# Side-chain recognition between a minibinder and ribosomal protein bS6

The target was bS6, a protein of the small ribosomal subunit, from Verrucomicrobiota, and the binder was a 93-residue minibinder. Nothing was measured experimentally: all structures and binding outcomes are computational predictions.

Target sequence: MKRYEGLFILNGSITKEDTIKEVIEKITQEIIAVGGRVETIQKMDKRPFARVANKKHTSGYYVNFVFECQPTVLANLRNKFAFDEQIFRIIFTCASKKSLAVANEEKQKQ

Starting binder: GYEIEEFDFKDFEGFSVIVEAMYNPGHYNPGSDDFVSLILILENEDDEEVDDEEILEIIEKLYEVVKEKYPDNEDILDDLYELIDFYKYRLNQ

Predicted starting complex, target first:
Amino acid sequence: MKRYEGLFILNGSITKEDTIKEVIEKITQEIIAVGGRVETIQKMDKRPFARVANKKHTSGYYVNFVFECQPTVLANLRNKFAFDEQIFRIIFTCASKKSLAVANEEKQKQ
Amino acid sequence: GYEIEEFDFKDFEGFSVIVEAMYNPGHYNPGSDDFVSLILILENEDDEEVDDEEILEIIEKLYEVVKEKYPDNEDILDDLYELIDFYKYRLNQ
């Protein structure tokens, strides 16, 4: 088990908060389904893209997950979302010390 | 199906770096915007925790290497750029 960050960039055309919550829950359940464990979820506001490849979509909703899983299942997790129109991009990285501090701050604020 | 590109940088500034990009050609065509995903795995040899500044520096150097070696792979460059922007944002919080 290793700790990772997953940056999920959700489709910027989503307008309802309940839909965002449903997508977050879906991601959580898929992480659990591959034997992972979600540690923290940081939902960020809608953000403009730093580099716009498609002029139709200039922004998205950024959600950062801190989670644990076996390194060998990351590709399977990515594949589960490959055709999901609600999820525009997924970027997995190793977890950093800063992500732990941000995650704790979010929990205290809840 | 999927097309997969993988780049393995075993000793990149003291890190082991794997970049794996996956396309779905059906989504890549006109009417679909989707480059499917990037897996970027950054691990140091000692499994010690790293901070965001160290991660950002590595990703910035990786961006320049990918840009030089694979200039036509704009999707990977775009995703690396978005990741750079995310870490810069988080460092300023």

The binder's third strand lay along a target strand, the backbones of binder L38 and L40 pairing with target I90 and F92. Nearby, binder E20 formed a salt bridge with target R78, and binder I39 rested against target L74 and R78.

The binder's second helix covered the target's sheet and an adjoining loop. Its L83 and F86 supplied nonpolar packing, while its D78, D79, D85 and R90 paired with target R51, R89, R47 and E5, respectively. Each mutant was made from, and compared with, the best design so far, called the reference.

## H27Y/E43Q

The predicted outcome of H27Y/E43Q was no change in affinity. Binder loop residue 27 lost its contact with target F83, and the neutral glutamine in strand 3 gave up a salt bridge to target K2. Both interactions seemed dispensable, and the starting design remained the reference.

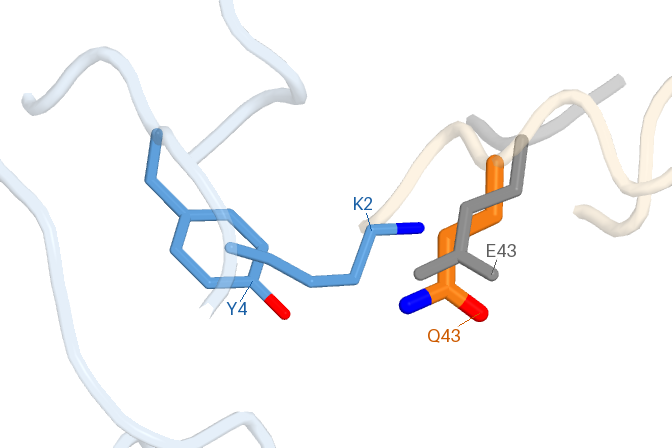
E43Q beside target K2 and Y4, with the old side chain gray, the new one orange and target residues blue. The close-ups each come from a single predicted structure, whose polar contacts are dashed; the text follows the consensus of the predictions, so the two can differ.

## L40S/L91Y

With L40S/L91Y, the binder likely ranked alongside the reference. Serine in strand 3 lost leucine's packing against target T93 but, in a shifted pose, made backbone hydrogen bonds with target I90 and F92. Such pairing does not require a large side chain. Binder residue 91 only grazed target K98 in either form.

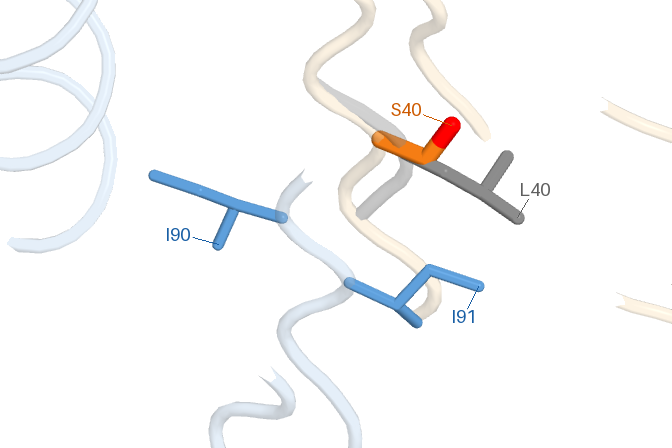
L40S near target I90 and I91, with the old binder laid onto the new pose.

## V50D/D85G

The V50D/D85G mutant was predicted to perform on par with the reference. Binder loop residue 50 kept its backbone bond to target K97. Glycine in helix 2 removed the salt bridge to target R47 and the contact with A50, suggesting that neither was essential.

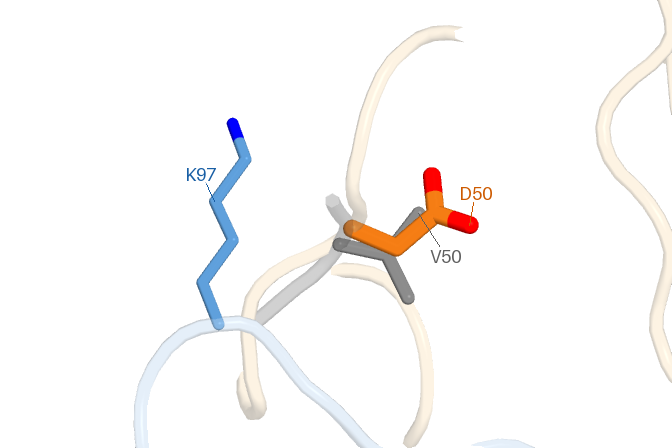
V50D beside target K97.

## Y89W/R90F

With Y89W/R90F, the modelled binder appeared to bind just as tightly. In helix 2, tryptophan kept contact with target R47 but left M44. Phenylalanine settled against that methionine, abandoning arginine's bonds to target E5, S96 and K98. The pose shifted, and new packing and backbone pairing may have offset the polar losses.

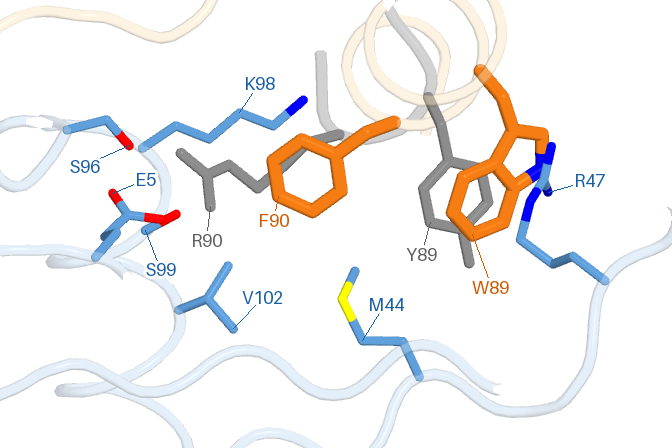
R90F and Y89W among target residues including E5, M44, R47, S96 and K98.

## M22L/F35V

The computed effect of M22L/F35V on binding was neutral. Binder residue 22, in strand 2, exchanged target R78 and N79 for the nonpolar A82 and F83, reasonable partners for leucine. Valine in the loop still touched target R89, though without the earlier backbone hydrogen bond.

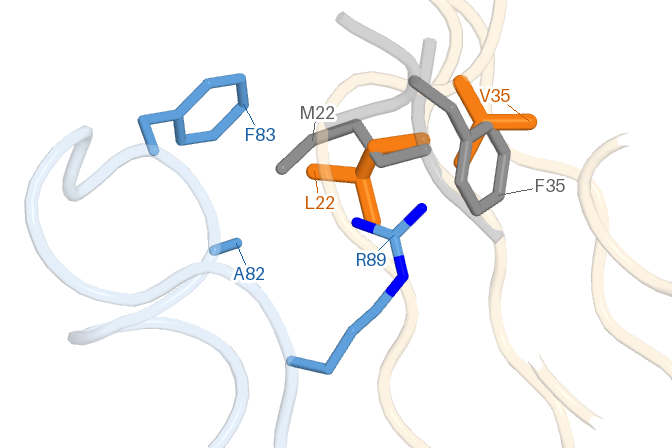
M22L and F35V near target A82, F83 and R89, with the old binder laid onto the new pose.

## F35Q/D47E

The sequence containing F35Q/D47E was predicted to bind with unchanged tightness. Glutamine left target R89 and only brushed F88, while the longer acid at binder position 47 lost the salt bridge to target K2. These loop contacts apparently contributed little.

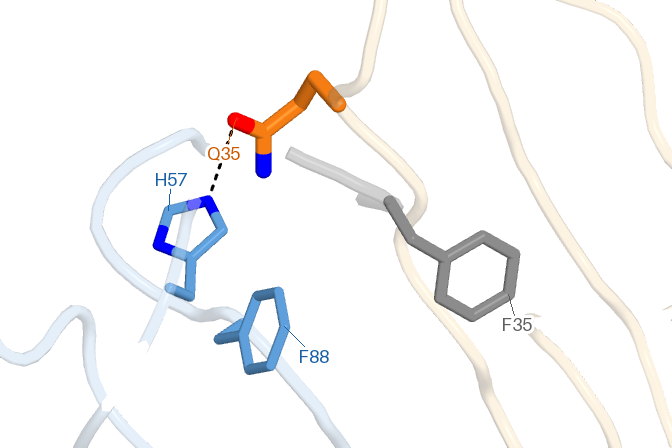
F35Q near target H57 and F88, with the old binder laid onto the new pose.

## L38M/E43Q/E82W

For L38M/E43Q/E82W, the prediction was unchanged affinity. Binder M38 preserved the backbone pairing with target I90, and binder Q43 again lacked the bridge to target K2. Tryptophan in helix 2 lost hydrogen bonds to target A50 and Y62 but reached I9, A53, F88 and R89, perhaps an even trade of polar bonding for packing.

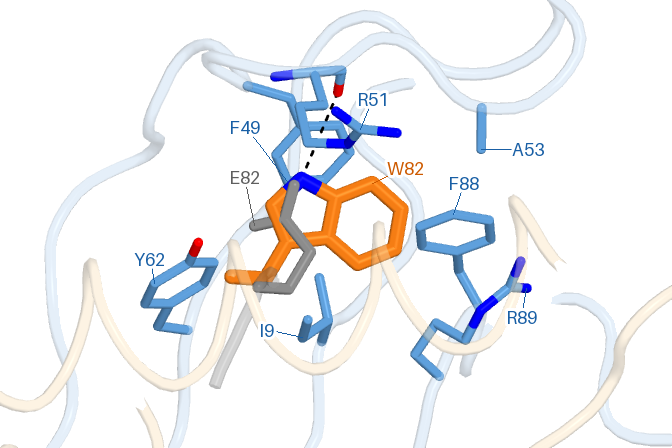
E82W among target I9, F49, R51, A53, Y62, F88 and R89.

## V36K/L77K/R90K

With V36K/L77K/R90K, the binder likely ranked above the reference. Binder K36, in strand 3, kept valine's contact with target A82 and added hydrogen bonds to the backbone of target D84 and I87, as suits a long side chain ending in an amine. Its own backbone paired with target I90.

In helix 2, binder K90 retained only the salt bridge to target E5. Binder K77 sat near the like charge of target R51, which gained a bridge to binder E74. The bonds at position 36 offer a plausible explanation, but no mutation was tested alone. All three were carried forward in the new reference.

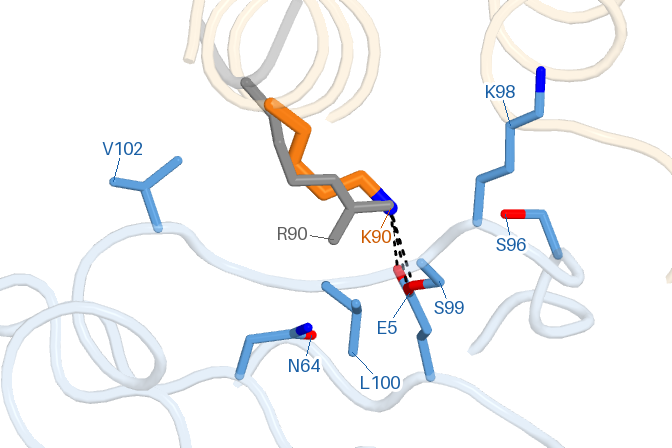
R90K among target residues including E5, N64, S96 and K98.

## E20M

The E20M mutant was predicted to perform worse than the new reference. Methionine in strand 2 still lay against target R78 but could not form glutamate's salt bridge. The pose shifted, and binder M22 and S37 also lost their packing on that arginine. This single mutation suggested that the charge pair helped position the surrounding interface.

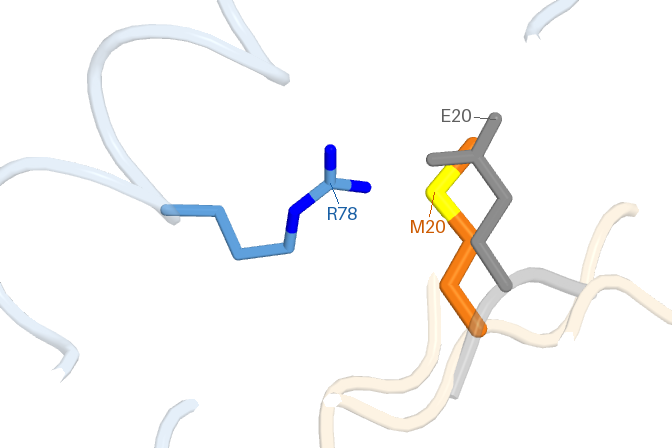
E20M beside target R78.

## L40Q/Q93A

With L40Q/Q93A, the modelled binder appeared to bind far less tightly, and it could not be placed reliably on the target. Binder L40 had paired with target F92 and packed against T93, whereas the binder's terminal Q93 had no lasting contact. Disruption of the strand was therefore the likelier cause, although serine's earlier tolerance at position 40 argued against a simple need for leucine.

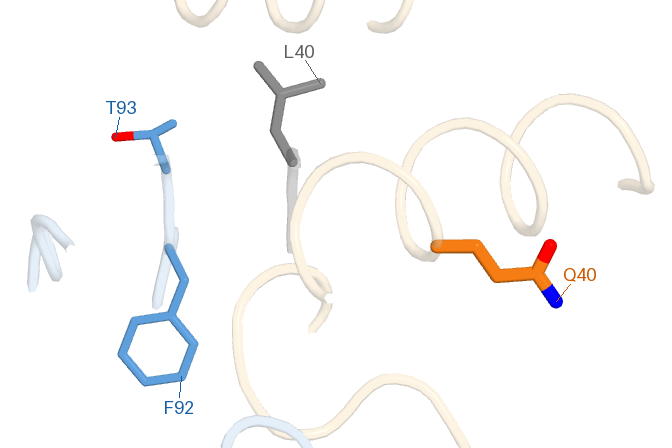
L40Q near target F92 and T93, with the mutant laid onto the earlier design's pose.

## M22Y/N24F/D78K

The computed effect of M22Y/N24F/D78K was a reduction in binding. In a shifted pose, binder residue 22 moved from target R78 to A82, and binder residue 24 left target F83. Lysine in helix 2 lost the salt bridge to target R51 and a hydrogen bond to A53. Reversing a charge beside arginine was plausibly costly, though the aromatic mutations may have shared the blame.

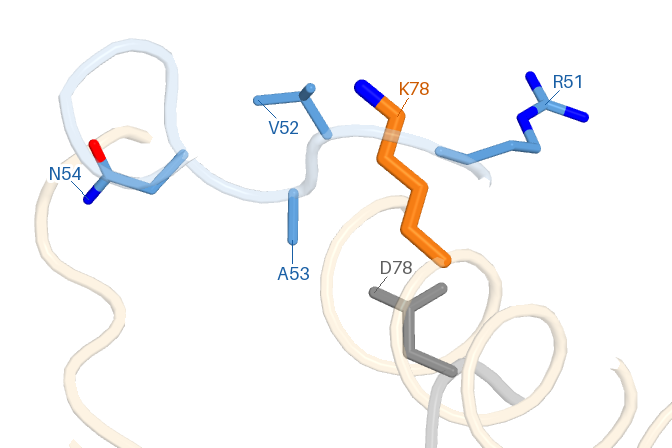
D78K beside target R51, V52, A53 and N54.

## N29R/Y87F/K90E

The sequence containing N29R/Y87F/K90E was predicted to bind more loosely. The loop arginine found no stable partner, and phenylalanine lacked the hydroxyl that had bonded to target T93. Binder E90 touched target M44 instead of bridging to E5. Since the earlier R90F mutant had lost that bridge without penalty, the added negative charge or the accompanying mutations may have mattered more.

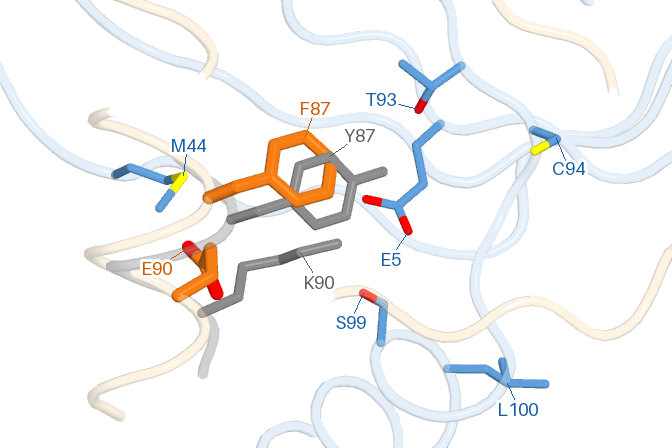
K90E and Y87F among target residues including E5, M44 and T93.

## D52R

The predicted outcome of D52R was a loss of affinity. Aspartate in helix 1 had hydrogen-bonded to target S96 while lying near the like charge of target E5. Arginine formed a salt bridge with E5, but the S96 bond vanished, the pose shifted, and binder S37 and L38 lost packing. An attractive local pair apparently came at the expense of the wider fit.

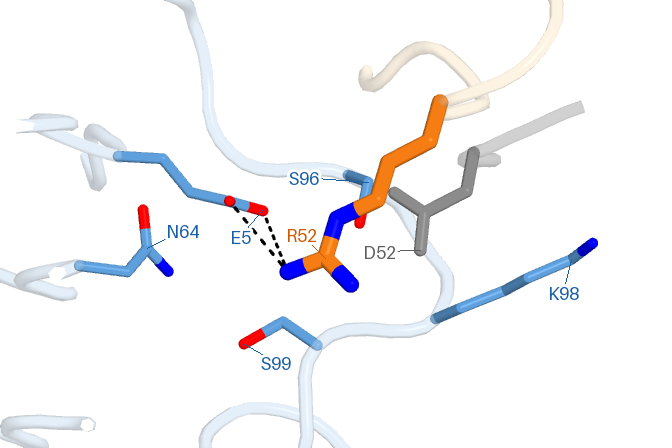
D52R among target E5, N64, S96, K98 and S99.

## M22I/D33A

With M22I/D33A, the binder likely ranked below the reference. The branched isoleucine contacted target A82 instead of R78, and binder S37 lost packing as the pose shifted. Binder loop residue D33 had only skimmed target H57, and alanine made no steady contact. Leucine at position 22 had earlier left R78 without penalty, so that departure alone did not explain the result.

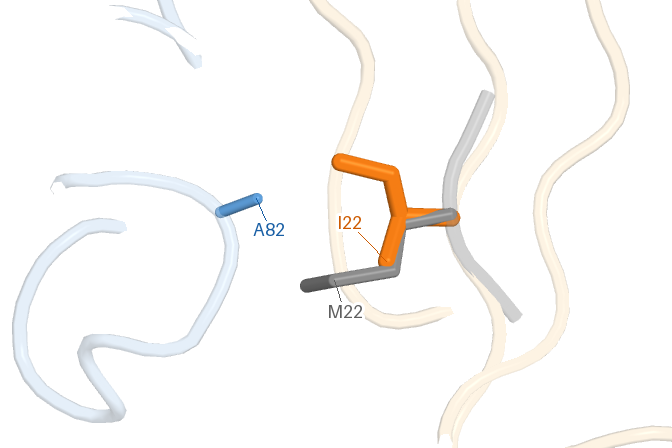
M22I beside target A82, with the old binder laid onto the new pose.

## D51L/K77Y

The D51L/K77Y mutant performed worse than the reference in the predictions. The loop leucine gained contact with target K97, and tyrosine removed the like charge near target R51. Both looked favorable locally, but binder L38, I39 and L42 lost packing against target I91, L74 and C94, which may have outweighed them.

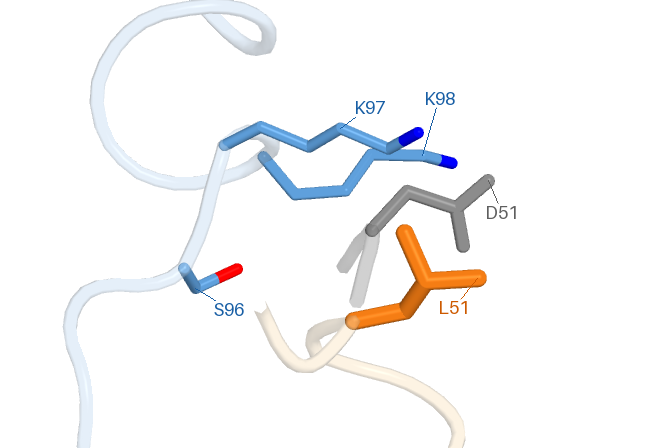
D51L beside target S96, K97 and K98.

## E54S/Y63I

With E54S/Y63I, the modelled binder appeared to bind more tightly. Neither new helix 1 residue made steady target contact, and of the old pair only tyrosine had grazed target R51. Elsewhere, binder Y2 and K36 gained hydrogen bonds to target N79 and F81, and binder K77 no longer crowded target R51. Contacts at the mutated sites did not explain the gain. Both mutations entered the reference.

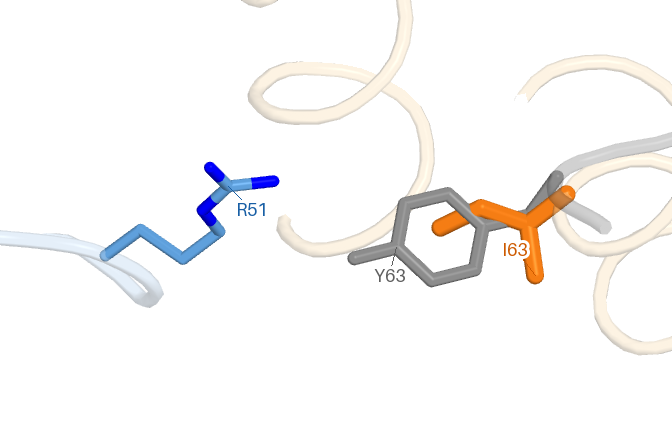
Y63I near target R51.

## S37T/I55V/D79E

Judged against this reference, the computed effect of S37T/I55V/D79E was reduced binding. Threonine in strand 3 kept serine's contacts with target R78 and I90, and valine in helix 1 scarcely reached target A95. The longer acid in helix 2 preserved the bridge to target R89 but lost packing against R89 and I91, hinting that fit mattered as well as charge.

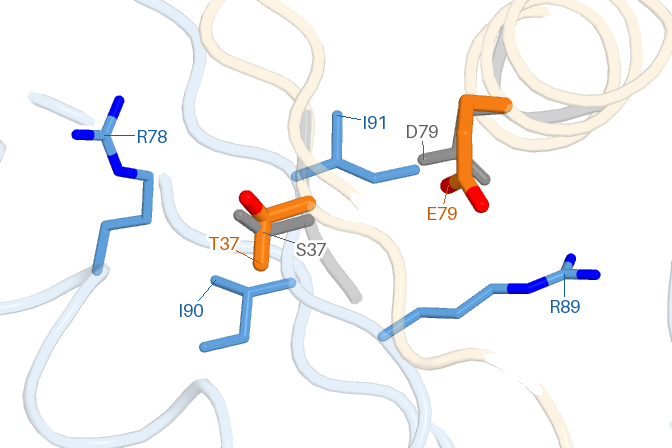
S37T and D79E beside target R78, R89, I90 and I91.

## K77N/Y81D/L83S

The sequence containing K77N/Y81D/L83S, all in helix 2, was expected to bind more loosely. Asparagine lost a marginal contact with target R51, while aspartate gained a salt bridge to it. Serine hydrogen-bonded to target R89 but surrendered leucine's packing on target I91, and the pose shifted. The new polar bonds may have been a poor substitute for that hydrophobic contact.

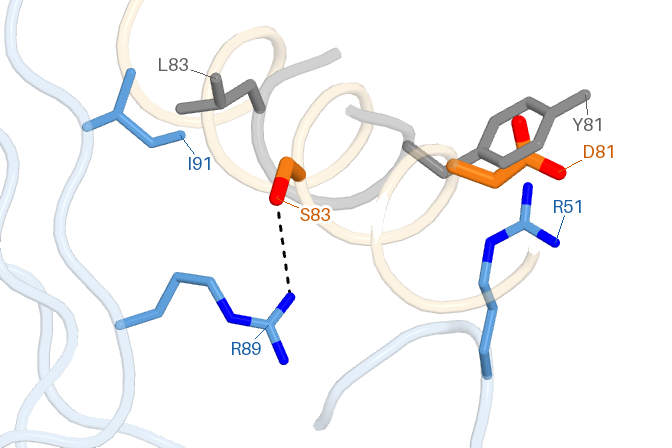
L83S and Y81D near target R51, R89 and I91, with the old binder laid onto the new pose.

## I39V

For I39V, the prediction was a gain of affinity, and the mutation was kept. Valine in strand 3 touched the same target residues as isoleucine: L74, R78 and F92. Elsewhere, binder E20 gained a backbone hydrogen bond to target R78, and binder N24 reached target A82. Trimming one carbon while keeping a strand-favoring branched shape may have let the neighbors settle better.

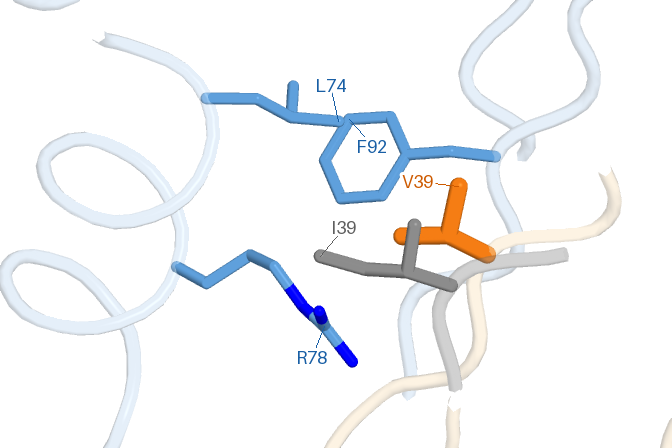
I39V beside target L74, R78 and F92.

## V36K/I39V/E54S/Y63I/L77K/R90K together

The best design combined these mutations and was predicted to rank far above the start. In its confidently modelled interface, backbone pairing ran from binder K36 to N44 along target I90 to K98.

Final binder: GYEIEEFDFKDFEGFSVIVEAMYNPGHYNPGSDDFKSLVLILENEDDEEVDDESILEIIEKLIEVVKEKYPDNEDIKDDLYELIDFYKYKLNQ

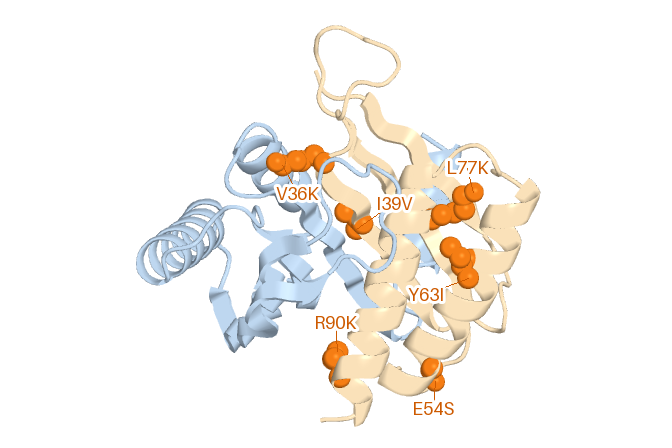
The final complex, with the target pale blue, the binder pale orange and side chains that differ from the start as orange spheres.

## What bS6 wants from a binder

The predictions favored an extended strand pairing, with a compact valine at binder position 39 against target L74, R78 and F92. The better designs also carried lysine at 36, reaching the backbone of target D84 and I87. Along the binder's second helix, they retained hydrophobic L83 over target I91 and aromatic F86 over target L7 and M44.

Around this core, the predictions favored acids at binder positions 20, 78 and 79, facing target R78, R51 and R89, and a lysine at 90 facing target E5. Of these pairs, only that of E20 was tested alone. Serine at binder position 54 and isoleucine at 63 helped as a pair, apparently indirectly.

The clearest changes to avoid were E20M and D52R. Glutamine at binder position 40, reversed charges at 78 or 90, and serine at 83 were also suspect, though each came with other mutations. A new salt bridge did not ensure better predicted binding when the pose moved and established packing was lost.